# Shaping a minibinder against a DUF5678 protein

The target is a DUF5678 domain-containing protein from Cyanobacteriota. Its binding site consists largely of strands whose backbones can pair with those of a binder, bordered by loops and helical residues.

Target sequence: MSKLMTFEEMKQLYPGEWLLIAYKNLDEQMQVIDGEVLAHSADQSDIYEVLSSIPEQPLAIEYVGKFTLVKSISRTC

Starting minibinder, 89 residues: EFPGIEPPEVTINPNGSVTIIVNLTDDKGKKHTFKRFIPIGHKIKDASVEWKVEGNELKVFIRVRYYDDNGKERVKDLTVVVKFDVKLQ

In silico complex, binder last:
């Protein structure tokens, strides 16, 4: 039996991990509202290994956590 | 001005769906690959992608042209938003 879980619940259960989600609903900005977590791992490669063994379906690969991007102010290469 | 942001990719799949891929490299060099597989449910003519960064958000705009059940061309606009923290250098 599949377990439907909201994305907010996924964030509480799997902080700092990558998720492979068989989503049921997306919002207007294509963000996962809810679905079934098919796999989770701190290592992204584990997610792609699982992906290769399952049938094509509505899927999302997400990271639960914060990350920082660098904004370059000036560059003199 | 964000060297860690690669241009987003859209792939048209044979089964009437699109795959959206966003690759972001963080301030520690770690690559984050986000993926969406989105069923359109119809034969797809083409898809285009544009993107921009506003503040702490990467906004990806995808326009999918497809044929409805009567063969008429229609448009579906999709938006993907990815949020991040900013570090200046």
């Amino acid at each position: 039996m599949s377990k439907l879980m909201t994305f907010e619940e996924m964030k509480q259960l799997y902080p700092g991990e990558w998720l492979l989600i068989a989503y049921k609903n997306l919002d207007e900005q294509m963000q996962v509202i809810d679905g079934e977590v098919l796999a989770h791992s701190a290592d992204q490669s584990d997610i792609y290994e699982v992906l290769s063994s399952i049938p094509e379906q509505p899927l999302a690969i997400e990271y639960v956590g914060k990350f920082t991007l660098v904004k370059s102010i000036s560059r003199t290469c | 001005e964000f060297p860690g942001i690669e241009p987003p990719e859209v792939t048209i799949n044979p089964n009437g769906s699109v795959t959206i891929i966003v690759n972001l490299t963080d301030d520690k060099g770690k690559k984050h690959t986000f993926k969406r597989f989105i069923p359109i449910g119809h034969k797809i003519k083409d898809a285009s992608v544009e993107w921009k960064v506003e503040g702490n958000e990467l906004k990806v705009f995808i326009r999918v042209r497809y044929y409805d059940d009567n063969g008429k061309e229609r448009v579906k606009d999709l938006t993907v938003v990815v949020k991040f923290d900013v570090k200046l250098q």

The binder's third strand pairs with target Leu59 and Ile61, while its sixth runs along target Phe67, Leu69 and Lys71. Every structure and binding effect described here is computed, not measured.

Each design is made from, and compared with, the working design, meaning the best so far. Mutated residues always belong to the binder, and the residues they contact belong to the target.

## 1. Phe2 to Tyr

Phe2, in the binder's opening loop, rests against Val70 and Lys71. What does adding a hydroxyl do?

Prediction: The design ranks about the same and is set aside. Tyr2 keeps Lys71 but loses Val70, suggesting that this particular contact is dispensable.

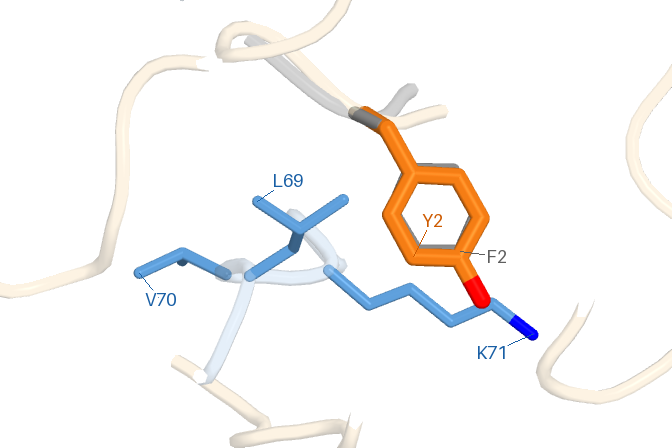
Phe2 to Tyr, with the old side chain gray, the new one orange, and target Leu69, Val70 and Lys71 blue. These views use one predicted model apiece and draw its polar contacts as dashes; a bond that most other predictions lack is treated as absent in the text.

## 2. Val81 to Asn

On the sixth strand, Val81 touches Gln29, and its backbone hydrogen-bonds to Gln31. How does a polar replacement fare?

Prediction: The ranking hardly moves, so valine stays. Asn81 only grazes the two glutamines, which apparently contribute little through this position in the starting design.

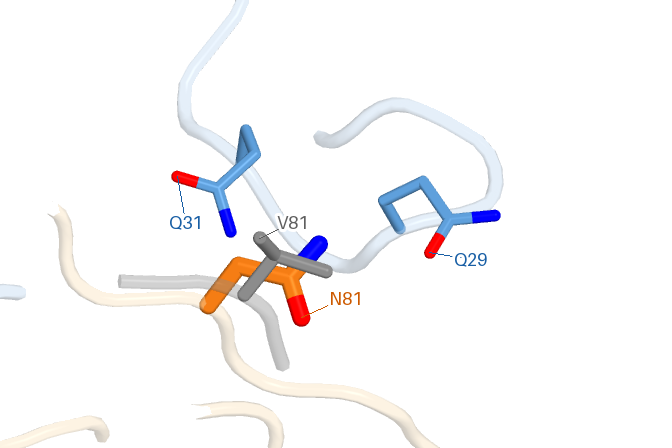
Val81 to Asn beside target Gln29 and Gln31.

## 3. Lys35 to Ile and Val81 to Ile

Third-strand Lys35 lies against Ile61 and pairs with its backbone, while Val81 meets Gln29 and Gln31. What happens with isoleucine at both positions?

Prediction: This design ranks level with the working design, and neither mutation is kept. Ile35 adds Tyr48, and Ile81 repeats valine's contacts. The backbone bonds survive, and they may matter more than these side chains.

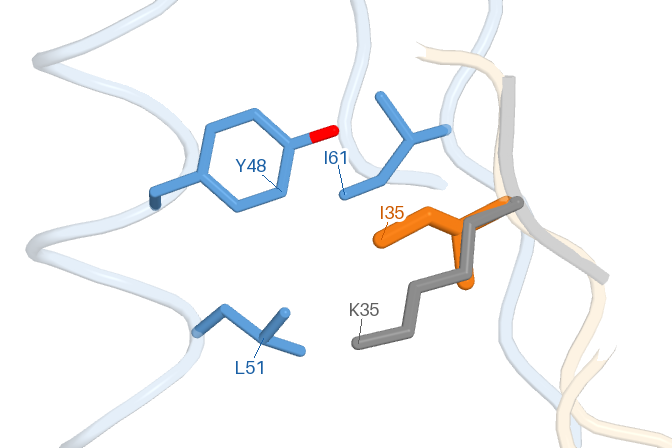
Lys35 to Ile with target Tyr48, Leu51 and Ile61.

## 4. Phe34 to Val and Phe84 to Leu

Phe34 on the third strand touches Tyr63 and Phe67, and Phe84 on the sixth touches Phe67 and Leu69. How do smaller hydrophobic residues compare?

Prediction: The pair ranks worse and is dropped. Val34 meets Trp18 and Phe67 but loses Tyr63, while Leu84 retains only Leu69. Broad rings probably cover this aromatic patch more fully, although either mutation could be responsible.

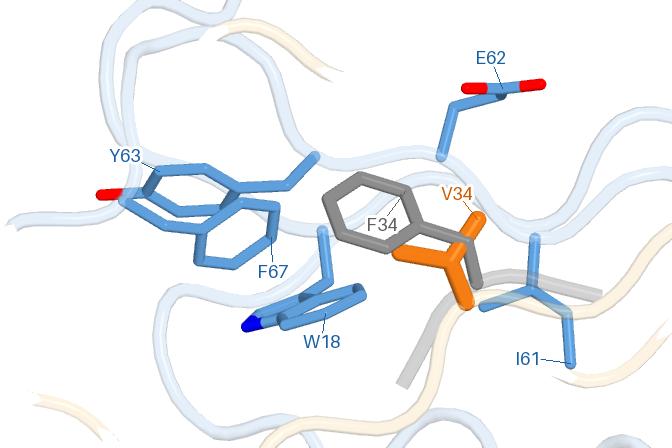
Phe34 to Val among target Trp18, Tyr63 and Phe67.

## 5. Leu88 to Gln

Near the end of the sixth strand, Leu88 leans on Lys71. What follows from putting an amide here?

Prediction: There is little change in rank, and leucine remains. Gln88 touches Ile73 instead, perhaps trading one peripheral contact for another.

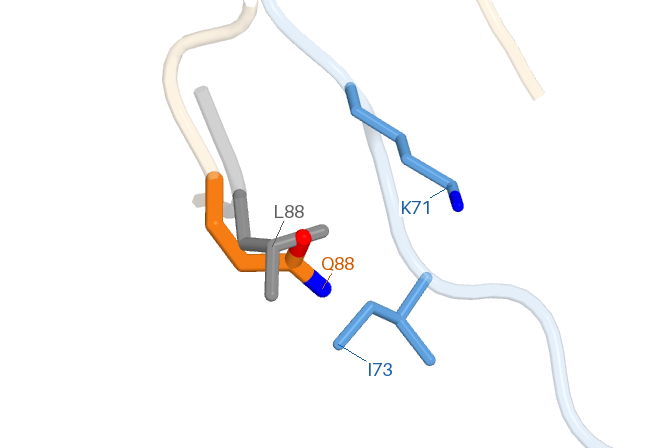
Leu88 to Gln near target Lys71 and Ile73.

## 6. Lys87 to Thr

Lys87 pairs the sixth strand with the backbone of Leu69 and Lys71. Does a shorter, uncharged residue make a difference?

Prediction: It ranks about the same and is not adopted. Thr87 preserves the pairing and adds contact with Thr68 and Val70, while binder Phe2 loses Val70. The position seems to act mainly through its backbone.

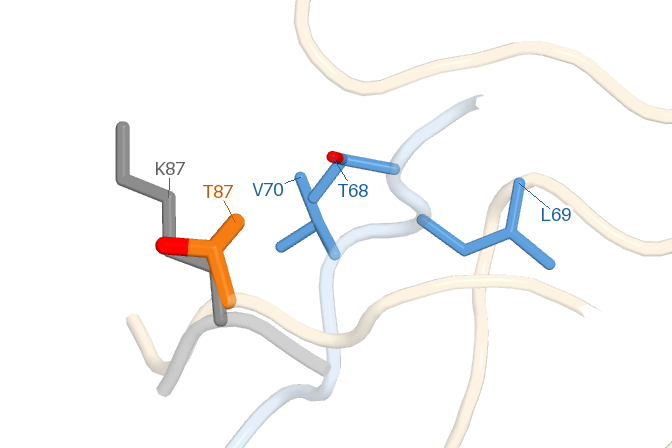
Lys87 to Thr alongside target Thr68, Leu69 and Val70.

## 7. Glu1 to His and Phe37 to Val

Terminal Glu1 forms a salt bridge with Lys71 and a backbone bond with Ser72. Third-strand Phe37 covers Gln57, Pro58 and Leu59, its backbone bonding to Tyr23 and Leu59. What comes of replacing both?

Prediction: The result ranks far better and becomes the working design. His1 gives up the salt bridge, keeps Ser72 and reaches Cys77. Val37 retains the backbone bonds and packs against Leu59 alone.

Along the same strand, binder Thr33, Phe34 and Lys35 gain contacts with Tyr48, Glu62 and Leu51, respectively. Compact, strand-favoring valine may let the strand settle closer, but its share cannot be separated from histidine's.

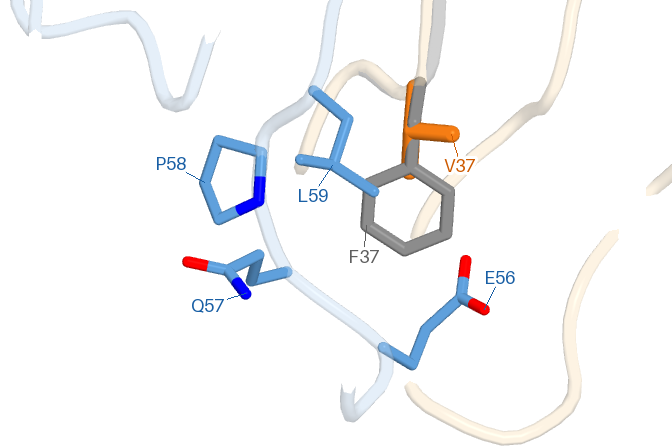
Phe37 to Val with target Glu56, Gln57, Pro58 and Leu59.

## 8. Val81 to Asn and Gln89 to Asp

Besides its earlier contacts, Val81 now pairs with the backbone of Gln29. The binder's last residue, Gln89, touches Val70 and pairs with Lys71. How do asparagine and aspartate do?

Prediction: They rank worse, and neither is retained. Asn81 still hydrogen-bonds to both target glutamines but loses its packing and backbone pairing with Gln29. Asp89 keeps the old contacts. The lost pairing may explain the cost, though the added negative charge could also contribute.

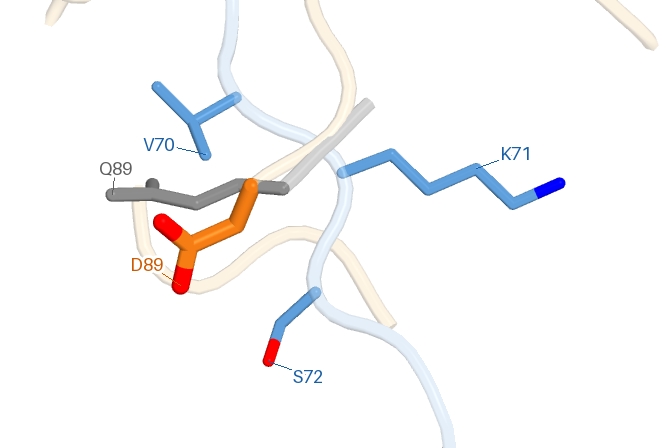
Gln89 to Asp beside target Val70, Lys71 and Ser72.

## 9. Val37 to Ile and Gln89 to Leu

Val37 engages Tyr23 and Leu59, and Gln89 engages Val70 and Lys71. What does making both more hydrophobic do?

Prediction: The design ranks worse and is left behind. Ile37 extends to Glu56 and Gln57, while Leu89 changes no contacts. Position 37 may have little room to spare, but the contacts do not settle the cause.

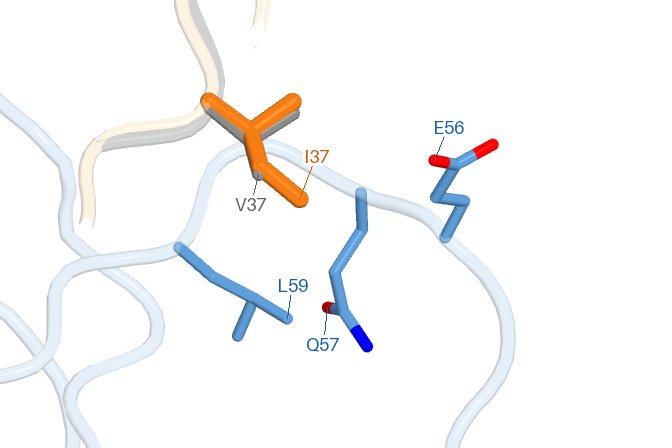
Val37 to Ile near target Glu56, Gln57 and Leu59.

## 10. Asp26 to Glu

Second-strand Asp26 just brushes Thr68 and Leu69. What if the same charge has a longer reach?

Prediction: The rank is essentially unchanged, so aspartate stays. Glu26 reaches Phe67, but neighboring binder Asp27 loses its hold on Thr68 and touches Val70. Gains and losses may cancel.

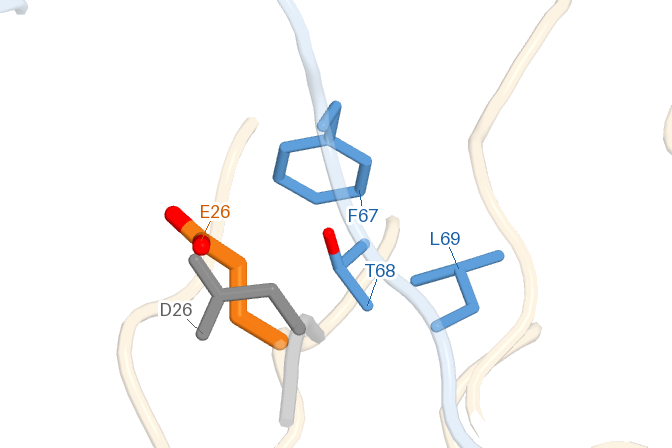
Asp26 to Glu with target Phe67, Thr68 and Leu69.

## 11. Asn15 to Lys and His32 to Tyr

Asn15, in a loop, scarcely reaches Glu56, and third-strand His32 sits against Trp18 and Phe67. How do a positive charge and a larger ring fare?

Prediction: Together they rank better, and both enter the working design. Lys15 lies against Glu56 and bonds to it through the backbone, with binder Asn13 and Ser17 also engaging that glutamate. Tyr32 adds Tyr63. The new grip on Glu56 is a plausible reason, though neither mutation is tested alone.

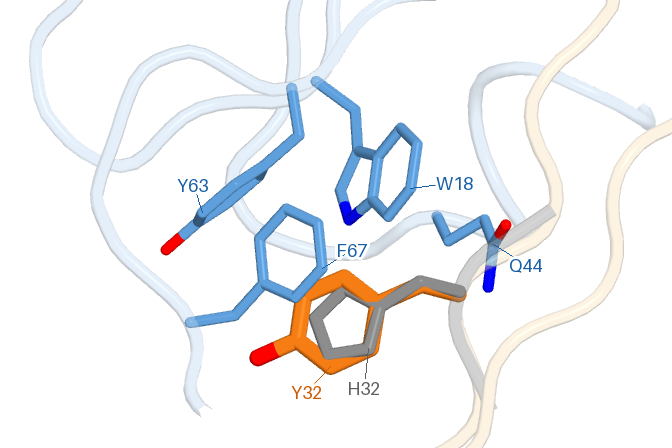
His32 to Tyr among target Trp18, Gln44, Tyr63 and Phe67.

## 12. Lys31 to Asn

The backbone of third-strand Lys31 hydrogen-bonds to Gln44. What happens with a short, neutral side chain?

Prediction: The two designs rank alike, and lysine is kept. Asn31 makes only faint contact with Gln44, so that bond appears to count for little.

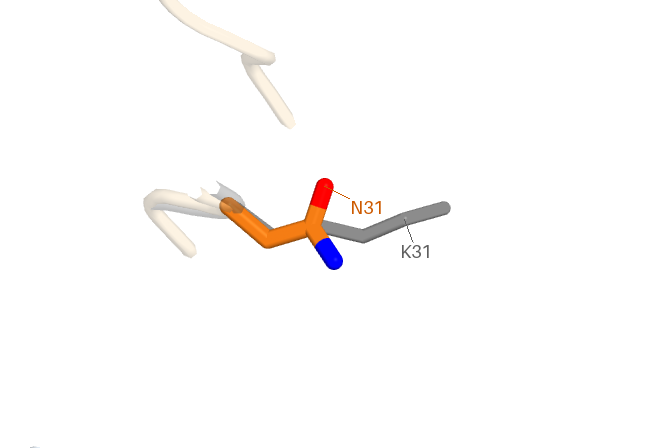
Lys31 to Asn, with no target residue near enough to draw.

## 13. His1 to Tyr and Asp26 to Ser

His1 pairs with the backbone of Ser72, while Asp26 skims Thr68 and Leu69. Where do hydroxyl-bearing replacements leave the design?

Prediction: It ranks worse, so both are discarded. Tyr1 keeps the bond and also rests on Ser72, and Ser26 remains marginal. These contacts offer no clear explanation.

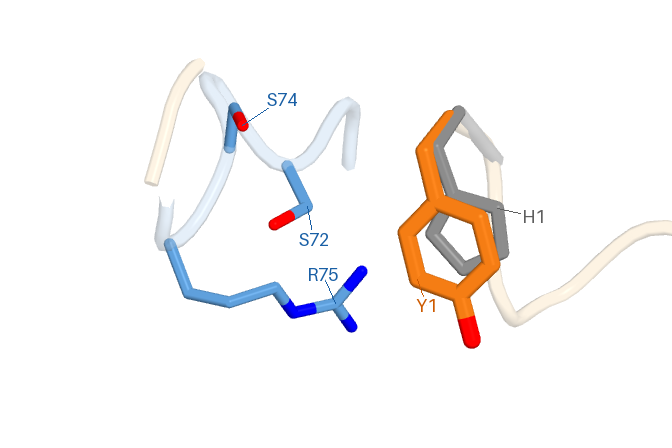
His1 to Tyr near target Ser72, Ser74 and Arg75.

## 14. Arg36 to Tyr and Val80 to Ser

Third-strand Arg36 forms a salt bridge with Glu62, touches Ala60 and bonds to the backbone of Met30. Sixth-strand Val80 lies against that same methionine. What follows when both change?

Prediction: The design ranks far worse and is rejected. The binder shifts, leaving Tyr36 hardly touching Leu59 and Ser80 hardly touching Lys71, and binder His1 and Phe2 lose contacts too. An anchor around target Met30 and Glu62 has probably gone, through either mutation or both.

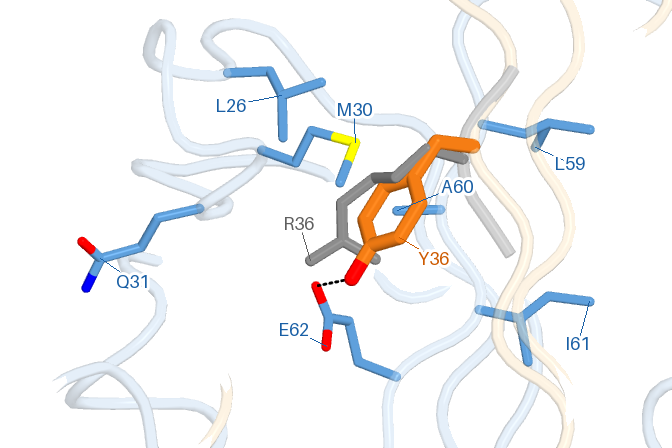
Arg36 to Tyr with target Met30, Leu59, Ala60 and Glu62.

## 15. Asp85 to Ile and Val86 to Asp

On the sixth strand, Asp85 touches Thr68 and pairs with Phe67 and Leu69, while Val86 rests on Lys71. What if the acidic and hydrophobic positions trade places?

Prediction: This arrangement ranks far worse and goes no further. Ile85 keeps the pairing and meets Lys66, but Asp86 makes little contact, and backbone bonds from binder His1, Ser17 and Asp27 disappear. Position 86 may need a nonpolar side chain, even beside a target lysine, whose long stem is itself nonpolar.

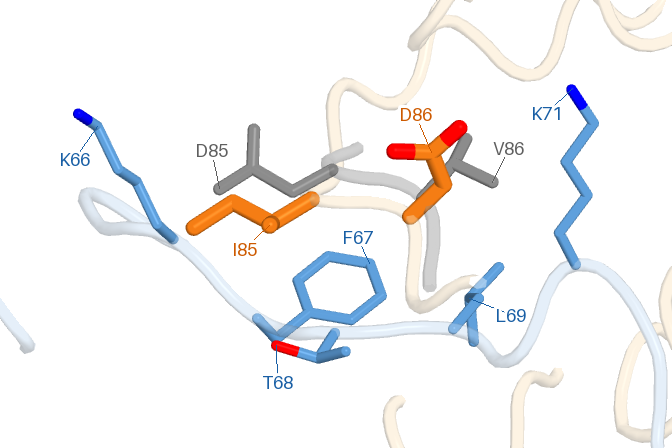
Asp85 to Ile and Val86 to Asp along target Lys66, Phe67, Thr68, Leu69 and Lys71.

## 16. Val80 to Trp

Val80 touches Met30, in a target loop. How does a much larger side chain fare there?

Prediction: Tryptophan ranks better and joins the working design. Met30 is still its partner, so the benefit likely comes from a broad ring covering the flexible methionine more fully.

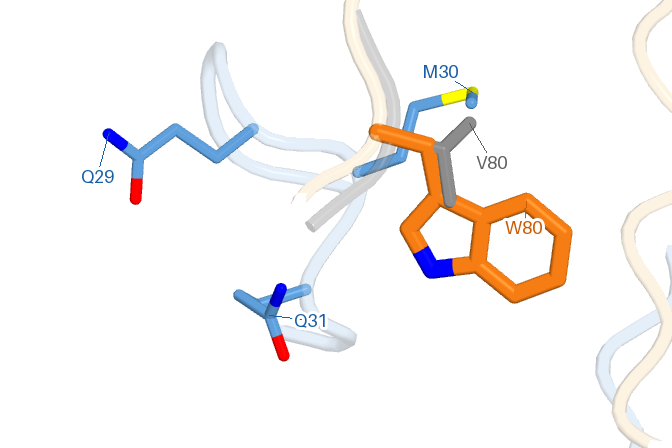
Val80 to Trp beside target Gln29, Met30 and Gln31.

## 17. Arg36 to Glu and Lys83 to Gly

Arg36 bonds to the backbones of Met30 and Ile61, touches Ala60 and bridges to Glu62. Sixth-strand Lys83 only grazes Phe67. What comes of reversing one charge and removing the other?

Prediction: The pair ranks far worse and is not kept. The binder cannot be placed reliably, so its contacts are unknown. Glu36 would probably repel Glu62 and could not donate arginine's hydrogen bonds, while Gly83 may also loosen its strand.

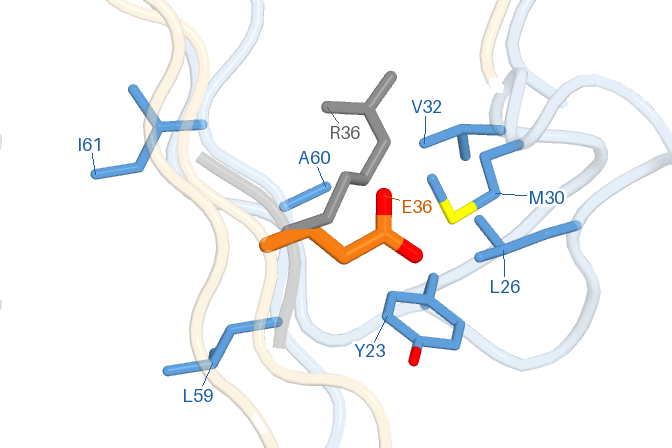
Arg36 to Glu, overlaid on the earlier design's pose, with target Met30, Ala60 and Ile61.

## 18. His1 to Ser and Tyr32 to His

His1 pairs with Ser72 and touches Cys77, and Tyr32 meets Trp18, Tyr63 and Phe67. What does shrinking both do?

Prediction: The ranking holds steady, and the working design stands. Ser1 keeps only the backbone bond, and His32 only Trp18. The lost contacts seem optional, hinting that Lys15 matters more than Tyr32 in design 11.

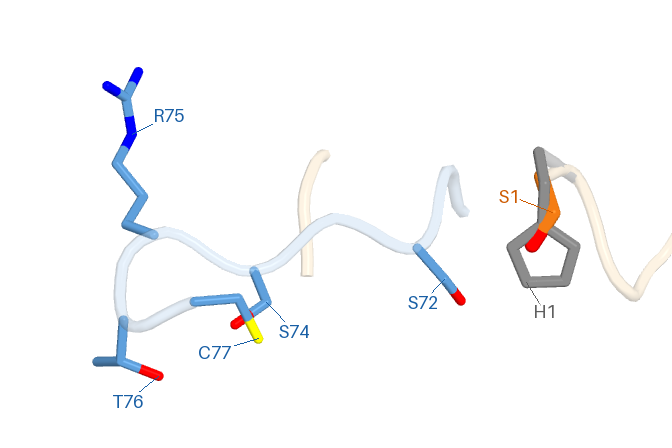
His1 to Ser near target Ser72, Arg75 and Cys77.

## 19. Ile38 to Leu and Asp85 to His

Third-strand Ile38 rests on Met30, while Asp85 touches Thr68 and pairs with Phe67 and Leu69. How do leucine and histidine compare?

Prediction: They rank about the same, and neither is carried forward. Both keep the old contacts, with His85 adding Lys66. Aspartate thus seems unnecessary here, making Asp86 the likelier culprit in design 15.

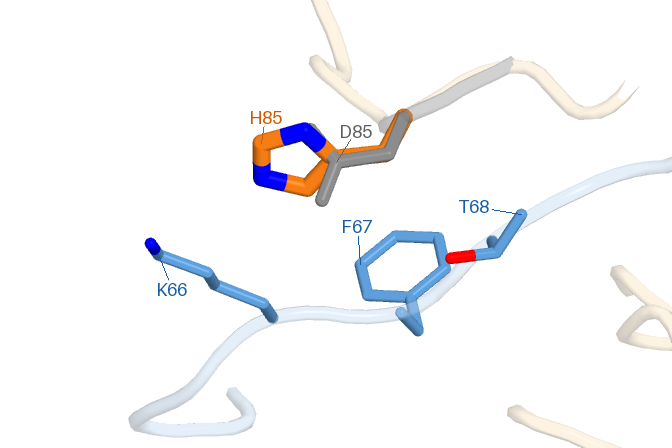
Asp85 to His with target Lys66, Phe67 and Thr68.

## What this target wants from a binder

Design 16 is the best overall. It ranks far better than the start, has a confidently predicted interface, and carries Glu1 to His, Asn15 to Lys, His32 to Tyr, Phe37 to Val and Val80 to Trp.

Final sequence: HFPGIEPPEVTINPKGSVTIIVNLTDDKGKKYTFKRVIPIGHKIKDASVEWKVEGNELKVFIRVRYYDDNGKERVKDLTWVVKFDVKLQ

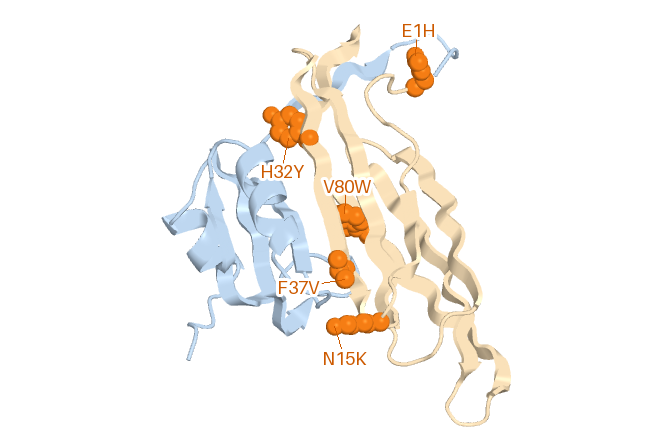
The final complex, with the target pale blue, the binder pale orange, and side chains that differ from the start as orange spheres.

The predictions favor a binder whose third and sixth strands keep their backbone pairing with the target. On that frame, they favor Arg36 facing target Glu62, a large aromatic residue at position 80 over target Met30, and phenylalanines at 34 and 84 around target Phe67. On the evidence of paired mutations, they also favor compact valine at 37, a nonpolar residue at 86, and Lys15 beside target Glu56.

Binder positions 2, 31, 87 and 88 tolerate the replacements tried, and added contacts alone do not ensure stronger predicted binding. The changes to avoid, each seen alongside another mutation, are replacing Arg36, shrinking the phenylalanine pair, enlarging position 37, and placing a small polar residue at 80 or an acid at 86.